How does a binder grip a surface that mixes acidic side chains, hydrophobic patches and exposed backbone? Each calls for different chemistry, and a side chain that suits one may crowd or repel its neighbour. The surface here belongs to a DUF1858 domain-containing protein from Anaerolineae, and the binder is a nanobody. All structures are models, and every gain, loss or tie reported here is a computational estimate rather than a measurement.

Target sequence: MNMDPILRSNWTVSDVMSNYPETIPYFLKLKTSCAGCYLARFCTLEDVARVYELLLQDLLGDLDVVVRSSRK

Starting nanobody: QVQLQESGGGLVQAGGSLRLSCAASGTLSSINEMGWYRQAPGKERELVASILRIGLAHYADSVKGRFTISRDNAKNTVYLQMNSLKPEDTAVYYCAVTVIDYTTPPTYYEYWGQGTQVTVSS

Co-folded model of the target and the binder:
């Protein structure tokens, strides 16, 4: 099933949280899952993927799931 | 294509425990979300619990504090630990996974297991 994208890889964490507050628990969980890592509010989603050693597609898909599940 | 293999269902006395497992296999990329749904006779299928790749979980109100969902990403396996079981938990439990190929355009895939019967007797 094809869907319109709701996120851009060059958006900052701040942008994502402002537009989709339901993503806040996701970022809080990510922050607590990596001792010694940190999440700066001005990091892009590309930066987040790099810092937490995630595939960018996986990060975008995970956030997409969070947004779509909360709006059902 | 993803194939789901469920295990761990059965008959148990009220107050007892069961642990469900579901292993996903196939040629797909990593799985964004894994979860458990249940359907009792004459009722609609309902979400029991779900868990994202990073471990963020959600539970139906009816199971909070009694059920625990977890996943092993290396094995693509999701678990449901069911404690303090009640007759009302009797249902067929289905494993489900969501894979999103976040390209242009994004593509959404949903895969379901065959279901495993859980019966809780009084």
């Amino acid at each position: 099933m094809n869907m319109d994208p709701i996120l851009r890889s060059n958006w900052t964490v701040s942008d994502v949280m402002s537009n989709y507050p339901e993503t806040i628990p996701y970022f809080l969980k990510l922050k607590t899952s990596c001792a010694g890592c940190y999440l700066a509010r001005f990091c892009t989603l590309e930066d987040v993927a790099r810092v937490y050693e995630l595939l960018l597609q996986d990060l975008l898909g995970d956030l997409d799931v969070v947004v779509r599940s909360s709006r059902k | 294509q993803v194939q789901l293999q469920e295990s761990g269902g059965g008959l148990v006395q009220a107050g007892g425990s069961l642990r469900l497992s579901c292993a996903a296999s196939g040629t797909l990329s990593s799985i964004n979300e894994m979860g458990w749904y249940r359907q009792a006779p004459g009722k609609e299928r309902e979400l029991v619990a779900s868990i994202l790749r990073i471990g963020l979980a959600h539970y139906a109100d009816s199971v909070k504090g009694r059920f625990t969902i977890s996943r092993d990403n290396a094995k693509n396996t999701v678990y449901l630990q069911m404690n303090s079981l009640k007759p009302e938990d009797t249902a067929v439990y289905y494993c489900a996974v969501t894979v999103i190929d976040y390209t242009t355009p994004p593509t959404y895939y949903e895969y379901w297991g065959q279901g495993t019967q859980v019966t809780v007797s009084s």

Residues are numbered sequentially along each chain, not by an antibody scheme. Initially, the binder's CDR1 and CDR2 loops lie against helical parts of the target around Y26 and from D58 to V65, while CDR3 also reaches the target's strand at M1 to M3. Each step makes one mutation in the parent sequence, meaning the best design so far.

We begin with N32->Q in CDR1, where the asparagine rests on the target's G61 and hydrogen-bonds to its D62. The variant's affinity probably sinks far below that of the parent sequence. No reliable binding pose emerges, so there are no new contacts to inspect. Glutamine offers the same amide one methylene farther out, which suggests that reach matters here.

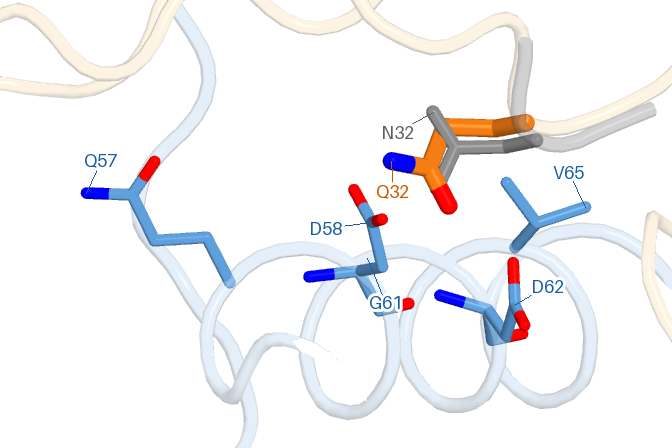
N32->Q near the target's D58, G61 and D62, with the old side chain in gray, the new one in orange and target residues in blue. The close-ups each come from a single predicted structure, whose polar contacts are dashed; only those that persist from model to model count as bonds in the text.

R53->Y replaces a CDR2 arginine that lies against the target's D58 and D62 and forms salt bridges with both. The predicted effect on affinity is strongly detrimental, and again the model cannot settle on a pose. The mutation removes a charge and adds a rigid ring at once; a plausible reading is that the ring fits poorly between the aspartates.

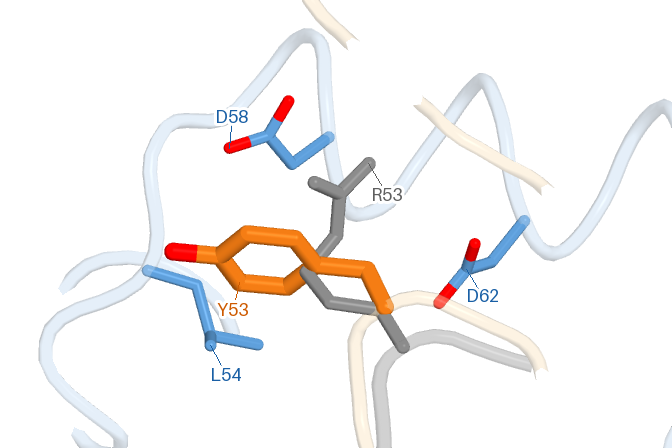
R53->Y beside the target's L54, D58 and D62.

S30->L changes a CDR1 serine that hydrogen-bonds to the target's D58. The target is expected to associate less readily with this variant than with the parent sequence. Leucine touches D58 but cannot donate a side-chain hydrogen bond, and the binder's R53 also loses its salt bridge to that residue. A carboxylate is probably poorly served by a hydrocarbon neighbour.

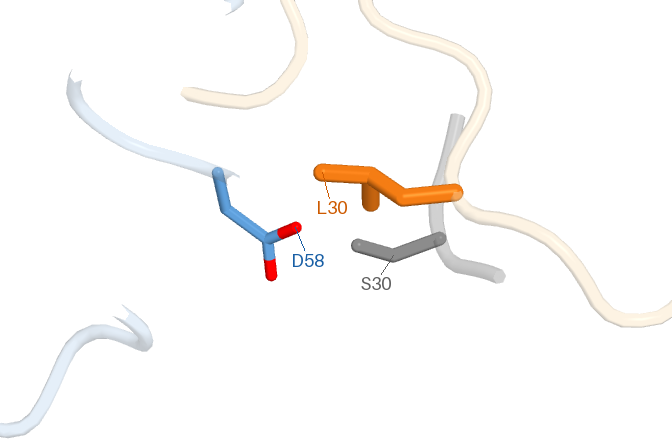
S30->L next to the target's D58.

In CDR3, Y102->P removes a tyrosine that packs against the target's L60 and D64 and hydrogen-bonds to the backbone of I6 and L7. Affinity probably falls below the parent's. Proline touches only the target's Q57, and the binder's Y108 loses its hold on M1 and M3. Losing the large ring while constraining the backbone may displace much of the loop.

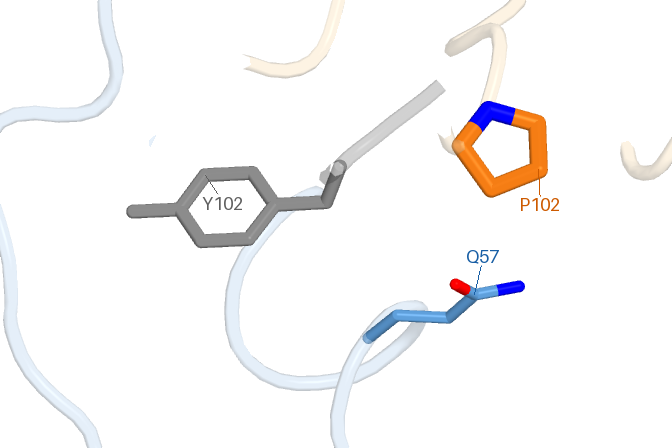
Y102->P near the target's Q57, with the old binder laid onto the new pose.

P106->V alters a CDR3 proline that sits against the target's P5 and shares a backbone hydrogen bond with M3. The computed effect on affinity is beneficial, and this variant becomes the parent sequence. Valine keeps the same contacts, so they do not explain the gain. Its β-branched side chain favors extended backbone, which may suit pairing with the target's strand.

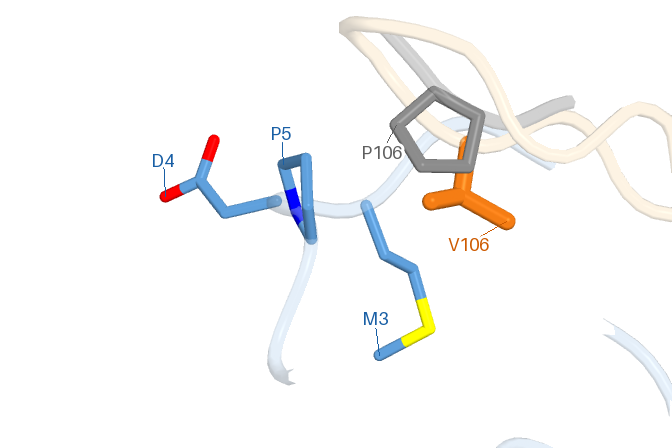
P106->V alongside the target's M3, D4 and P5.

I100->V trims a CDR3 isoleucine that touches the target's G61 and V65. The target is predicted to bind this variant more readily, so the mutation joins V106 in the parent sequence. Valine keeps only the G61 contact. However, the binder's Y108 gives up a hydrogen bond to R68, packs against D64 and gains hydrogen bonds to the backbone of D64 and V65. The smaller side chain may let Y108 settle closer to the helix.

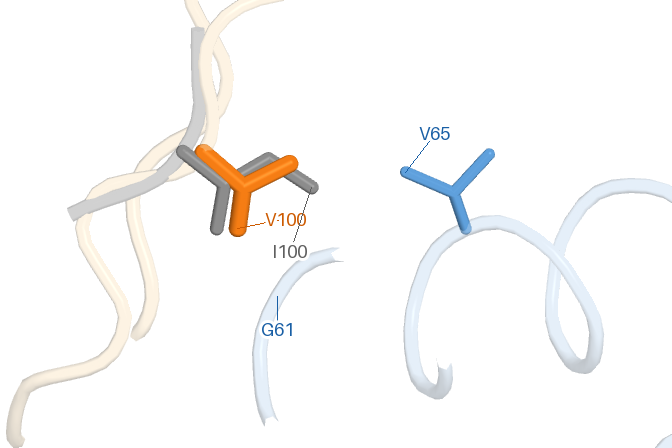
I100->V facing the target's G61 and V65.

V100->T puts a hydroxyl in place of one methyl on the valine that touches the target's G61. Affinity probably drops below that of the parent sequence, which keeps its valine. Threonine still reaches G61, but the binder's Y108 loses its new backbone hydrogen bonds and L52 loses contact with the target's V65. Since the shapes are so similar, polarity is the likely problem: the hydroxyl finds no partner on the target.

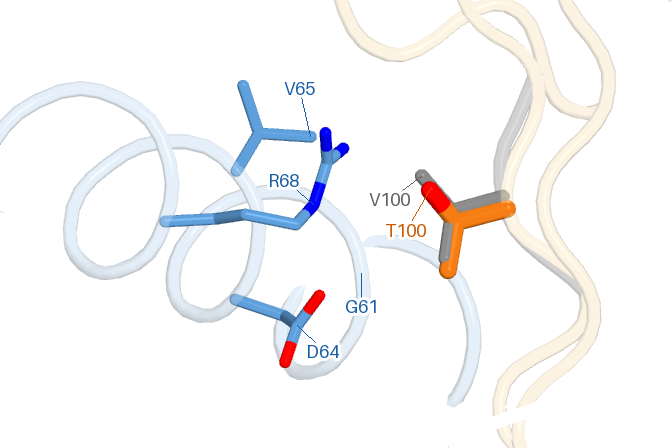
V100->T near the target's G61, D64, V65 and R68.

Y102->N returns to the CDR3 tyrosine, which now lies among the target's P5, L7, L60 and D64 and still bonds to the backbone of I6 and L7. The expected effect on affinity is detrimental. Asparagine retains only L60, and the binder's Y108 loses hydrogen bonds to D64 and V65. A short polar group apparently cannot fill this largely hydrophobic space.

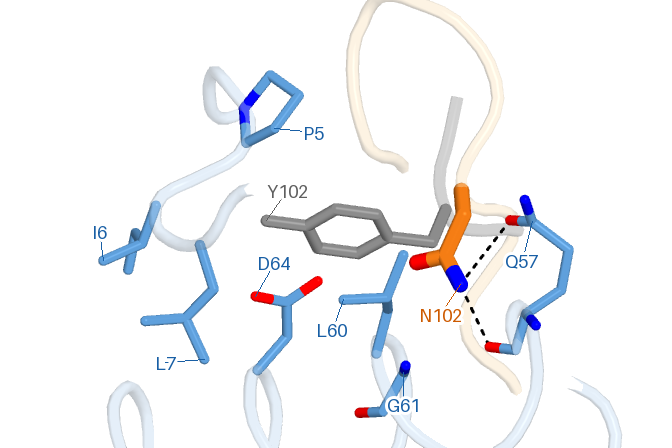
Y102->N among the target's P5, I6, L7, L60 and D64.

N32->Y places a ring where the binder's asparagine hydrogen-bonds to the target's D62. In the prediction, the target associates far less readily with this variant, and no dependable pose is found. Taken with the glutamine result, this suggests that there is little room for anything longer than asparagine against the helix.

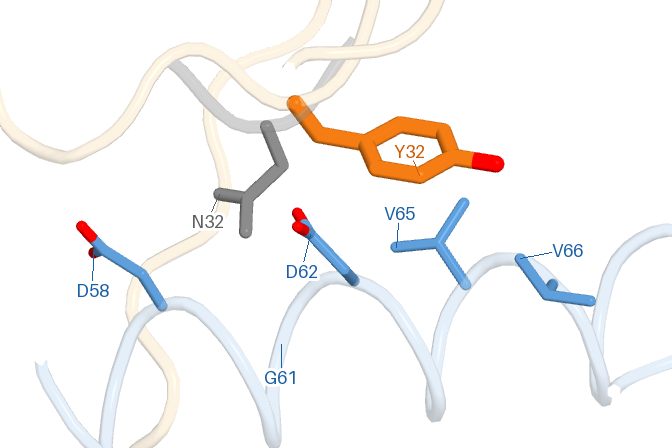
N32->Y near the target's D58, G61, D62 and V65.

Y102->F removes just the hydroxyl from the tyrosine that packs into the target and bonds to its I6 and L7 backbone. Affinity probably stays level, and the parent sequence keeps tyrosine. Phenylalanine loses those hydrogen bonds but lies against L7, L60, G61 and D64. Set beside proline and asparagine, it suggests that the ring supplies most of this position's value.

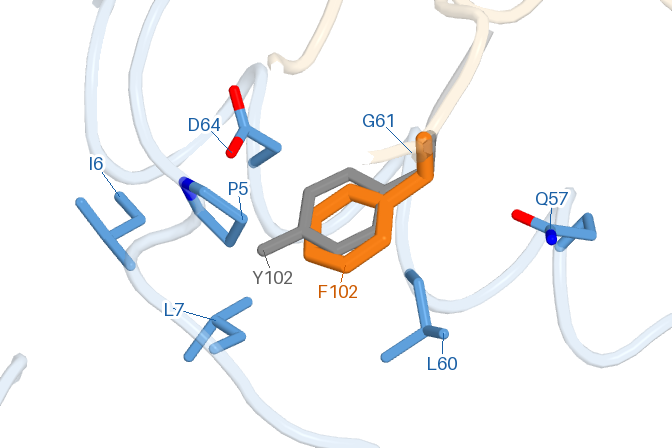
Y102->F among the target's I6, L7, L60, G61 and D64.

G55->A adds a methyl to a CDR2 glycine that only grazes the target's K29. No real effect on affinity is expected, and the mutation is not kept. Alanine makes the same glancing contact, so the methyl seems neither to fill a pocket nor to collide with anything.

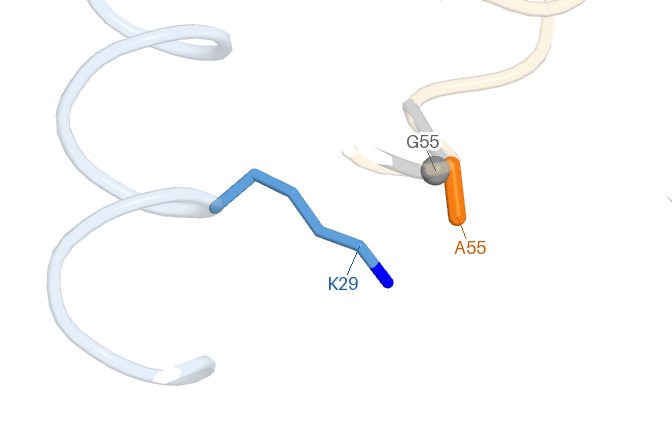
G55->A near the target's K29.

R53->G removes the whole side chain that forms salt bridges with the target's D58 and D62. The variant is predicted to bind about as readily as the parent sequence, which stays unchanged. Glycine makes no lasting contact; the binder's N32 gains contacts with G61 and the D58 backbone, while Y108 loses some of its hold on the helix. Exposed salt bridges often yield little once desolvation is paid for. Tyrosine's poor showing, in an earlier parent, therefore looks more like a matter of shape than of lost charge.

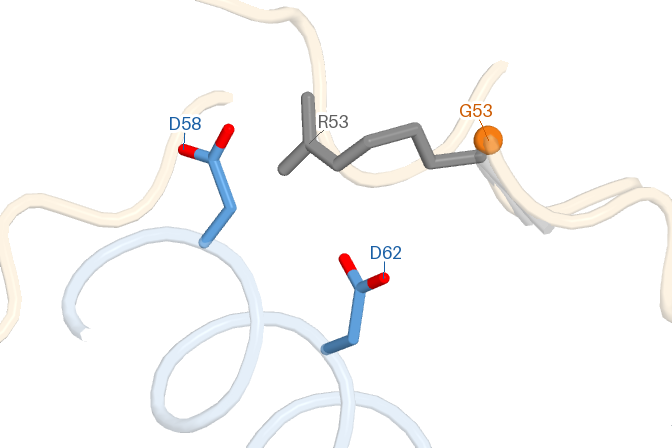
R53->G opposite the target's D58 and D62.

R53->T exchanges the same arginine, and its salt bridges, for a short polar residue. Affinity probably rises above the parent's, and T53 is carried forward. Threonine packs against the target's D58 and D62 and hydrogen-bonds to D62 through both side chain and backbone. The binder's N32 gains the same contacts as with glycine, and L52 now touches D62. Threonine seems to let the loops draw close while still giving the carboxylate a partner.

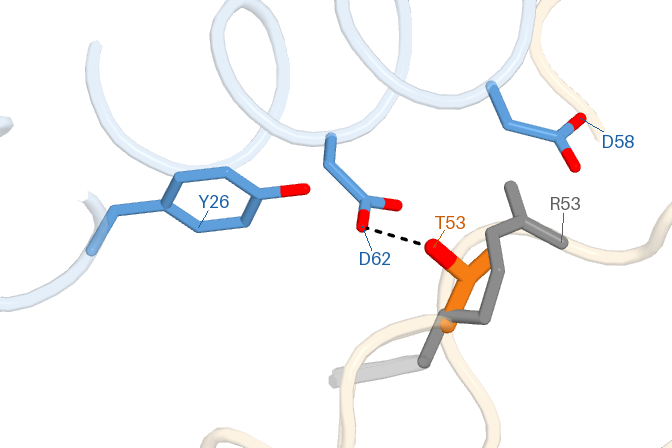
R53->T near the target's Y26, D58 and D62.

V106->K puts a long, charged side chain where the binder's valine packs on the target's M3 and P5 and pairs with the M3 backbone. The modelled effect on affinity is detrimental, so valine stays. Lysine forms a salt bridge with D64, but the pairing with M3 disappears, and the binder's Y102 shifts from P5, I6 and L7 toward L60 and G61. The new charge pair probably pulls CDR3 out of a better arrangement.

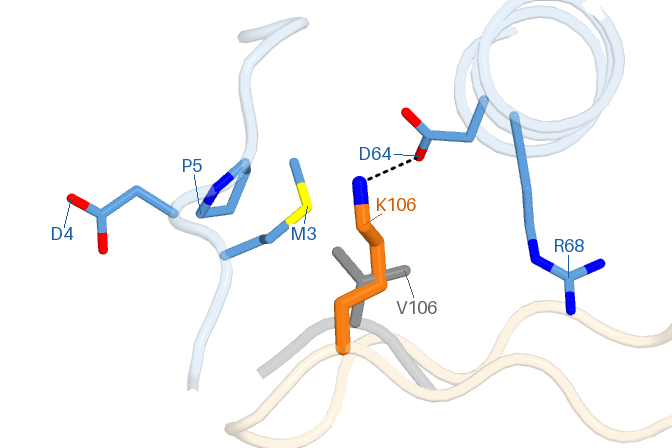
V106->K with the target's M3, P5, D64 and R68.

L56->Y enlarges a CDR2 leucine lying against the target's Y26 and K29. The target is expected to bind both versions about equally, and leucine is retained. Tyrosine keeps those contacts and also reaches P25 and V66. This patch appears to have room for a ring, but the broader contact brings no clear predicted gain.

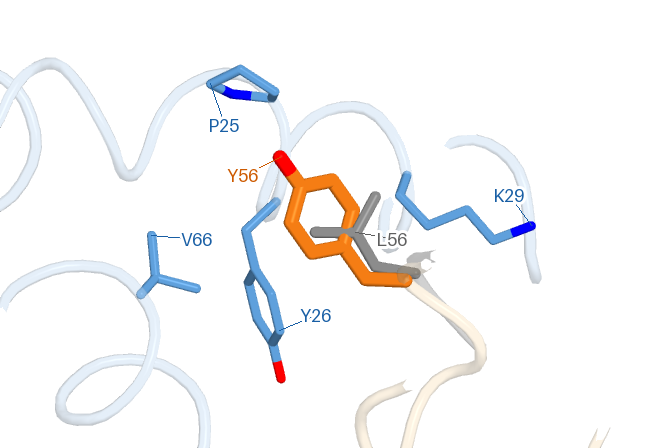
L56->Y against the target's P25, Y26, K29 and V66.

E33->L replaces a CDR1 glutamate that rests on the target's V65. Affinity probably stays level with the parent sequence, so the mutation is set aside. Leucine also rests on V65, suggesting that this contact needs only some aliphatic surface, which either residue can supply.

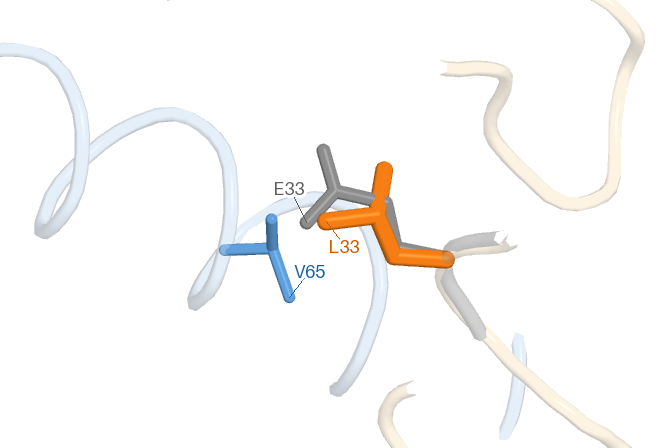
E33->L beside the target's V65.

V99->L changes a CDR3 valine that has no persistent contact with the target. No appreciable effect on affinity is predicted, and valine remains. Leucine does not engage the target either, so its extra carbon presumably has nothing to add to the interface.

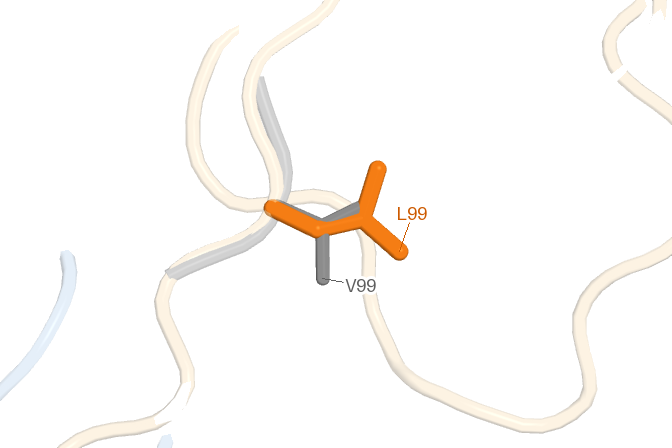
V99->L, with no target residue close enough to be drawn.

T103->S removes a methyl from a CDR3 threonine that just brushes the target's P5. The variant is computed to associate about as readily as the parent sequence and is not adopted. Serine brushes P5 in the same way, so the methyl probably contributes little.

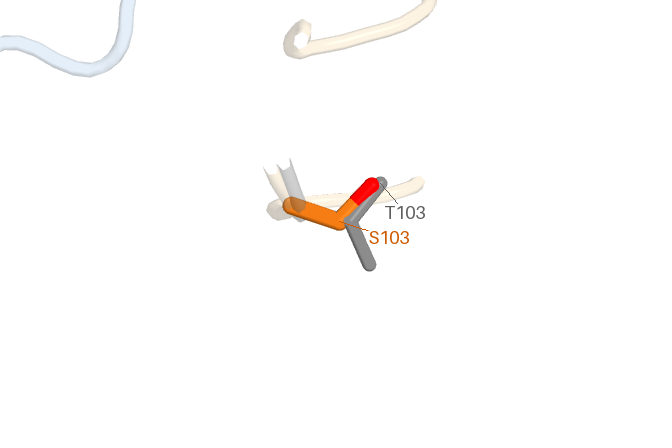
T103->S, with no target residue near enough to appear.

The best design overall carries R53->T, I100->V and P106->V. It is predicted to bind far better than the starting nanobody, and its interface is modelled with confidence.

Final nanobody: QVQLQESGGGLVQAGGSLRLSCAASGTLSSINEMGWYRQAPGKERELVASILTIGLAHYADSVKGRFTISRDNAKNTVYLQMNSLKPEDTAVYYCAVTVVDYTTPVTYYEYWGQGTQVTVSS

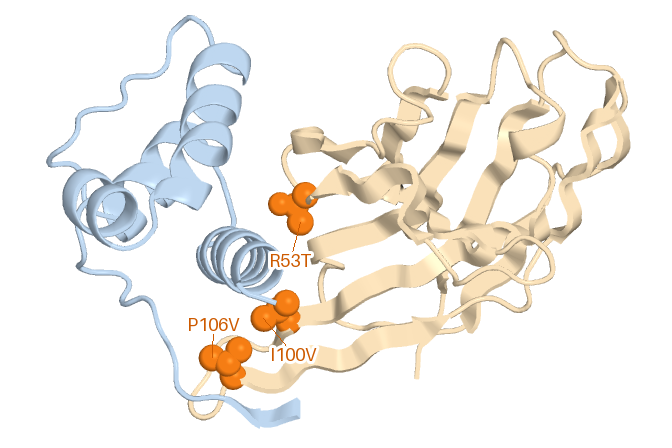
The final complex, with the target in pale blue, the binder in pale orange and the side chains that differ from the start as orange spheres.

Against the target's acidic D58 and D62, the predictions favor short hydrogen-bonding side chains: serine at binder position 30, asparagine at 32 and threonine at 53. In CDR3 they favor a compact nonpolar valine at 100 over the target's G61, an aromatic ring at 102 against L7 and L60, and valine at 106 along M3 and P5. The binder's Y108 links the target's strand to its helix, and L52 and I54 cover the patch around Y26, although none of these three was varied. Positions 33, 55, 56, 99 and 103 each tolerate the one substitution tried.

The changes to avoid, by these estimates, are a longer side chain at 32, a ring at 53, a hydrophobic residue at 30, a polar one at 100, loss of the ring at 102 and lysine at 106. On this surface, the models reward close fit and intact backbone pairing more than salt bridges.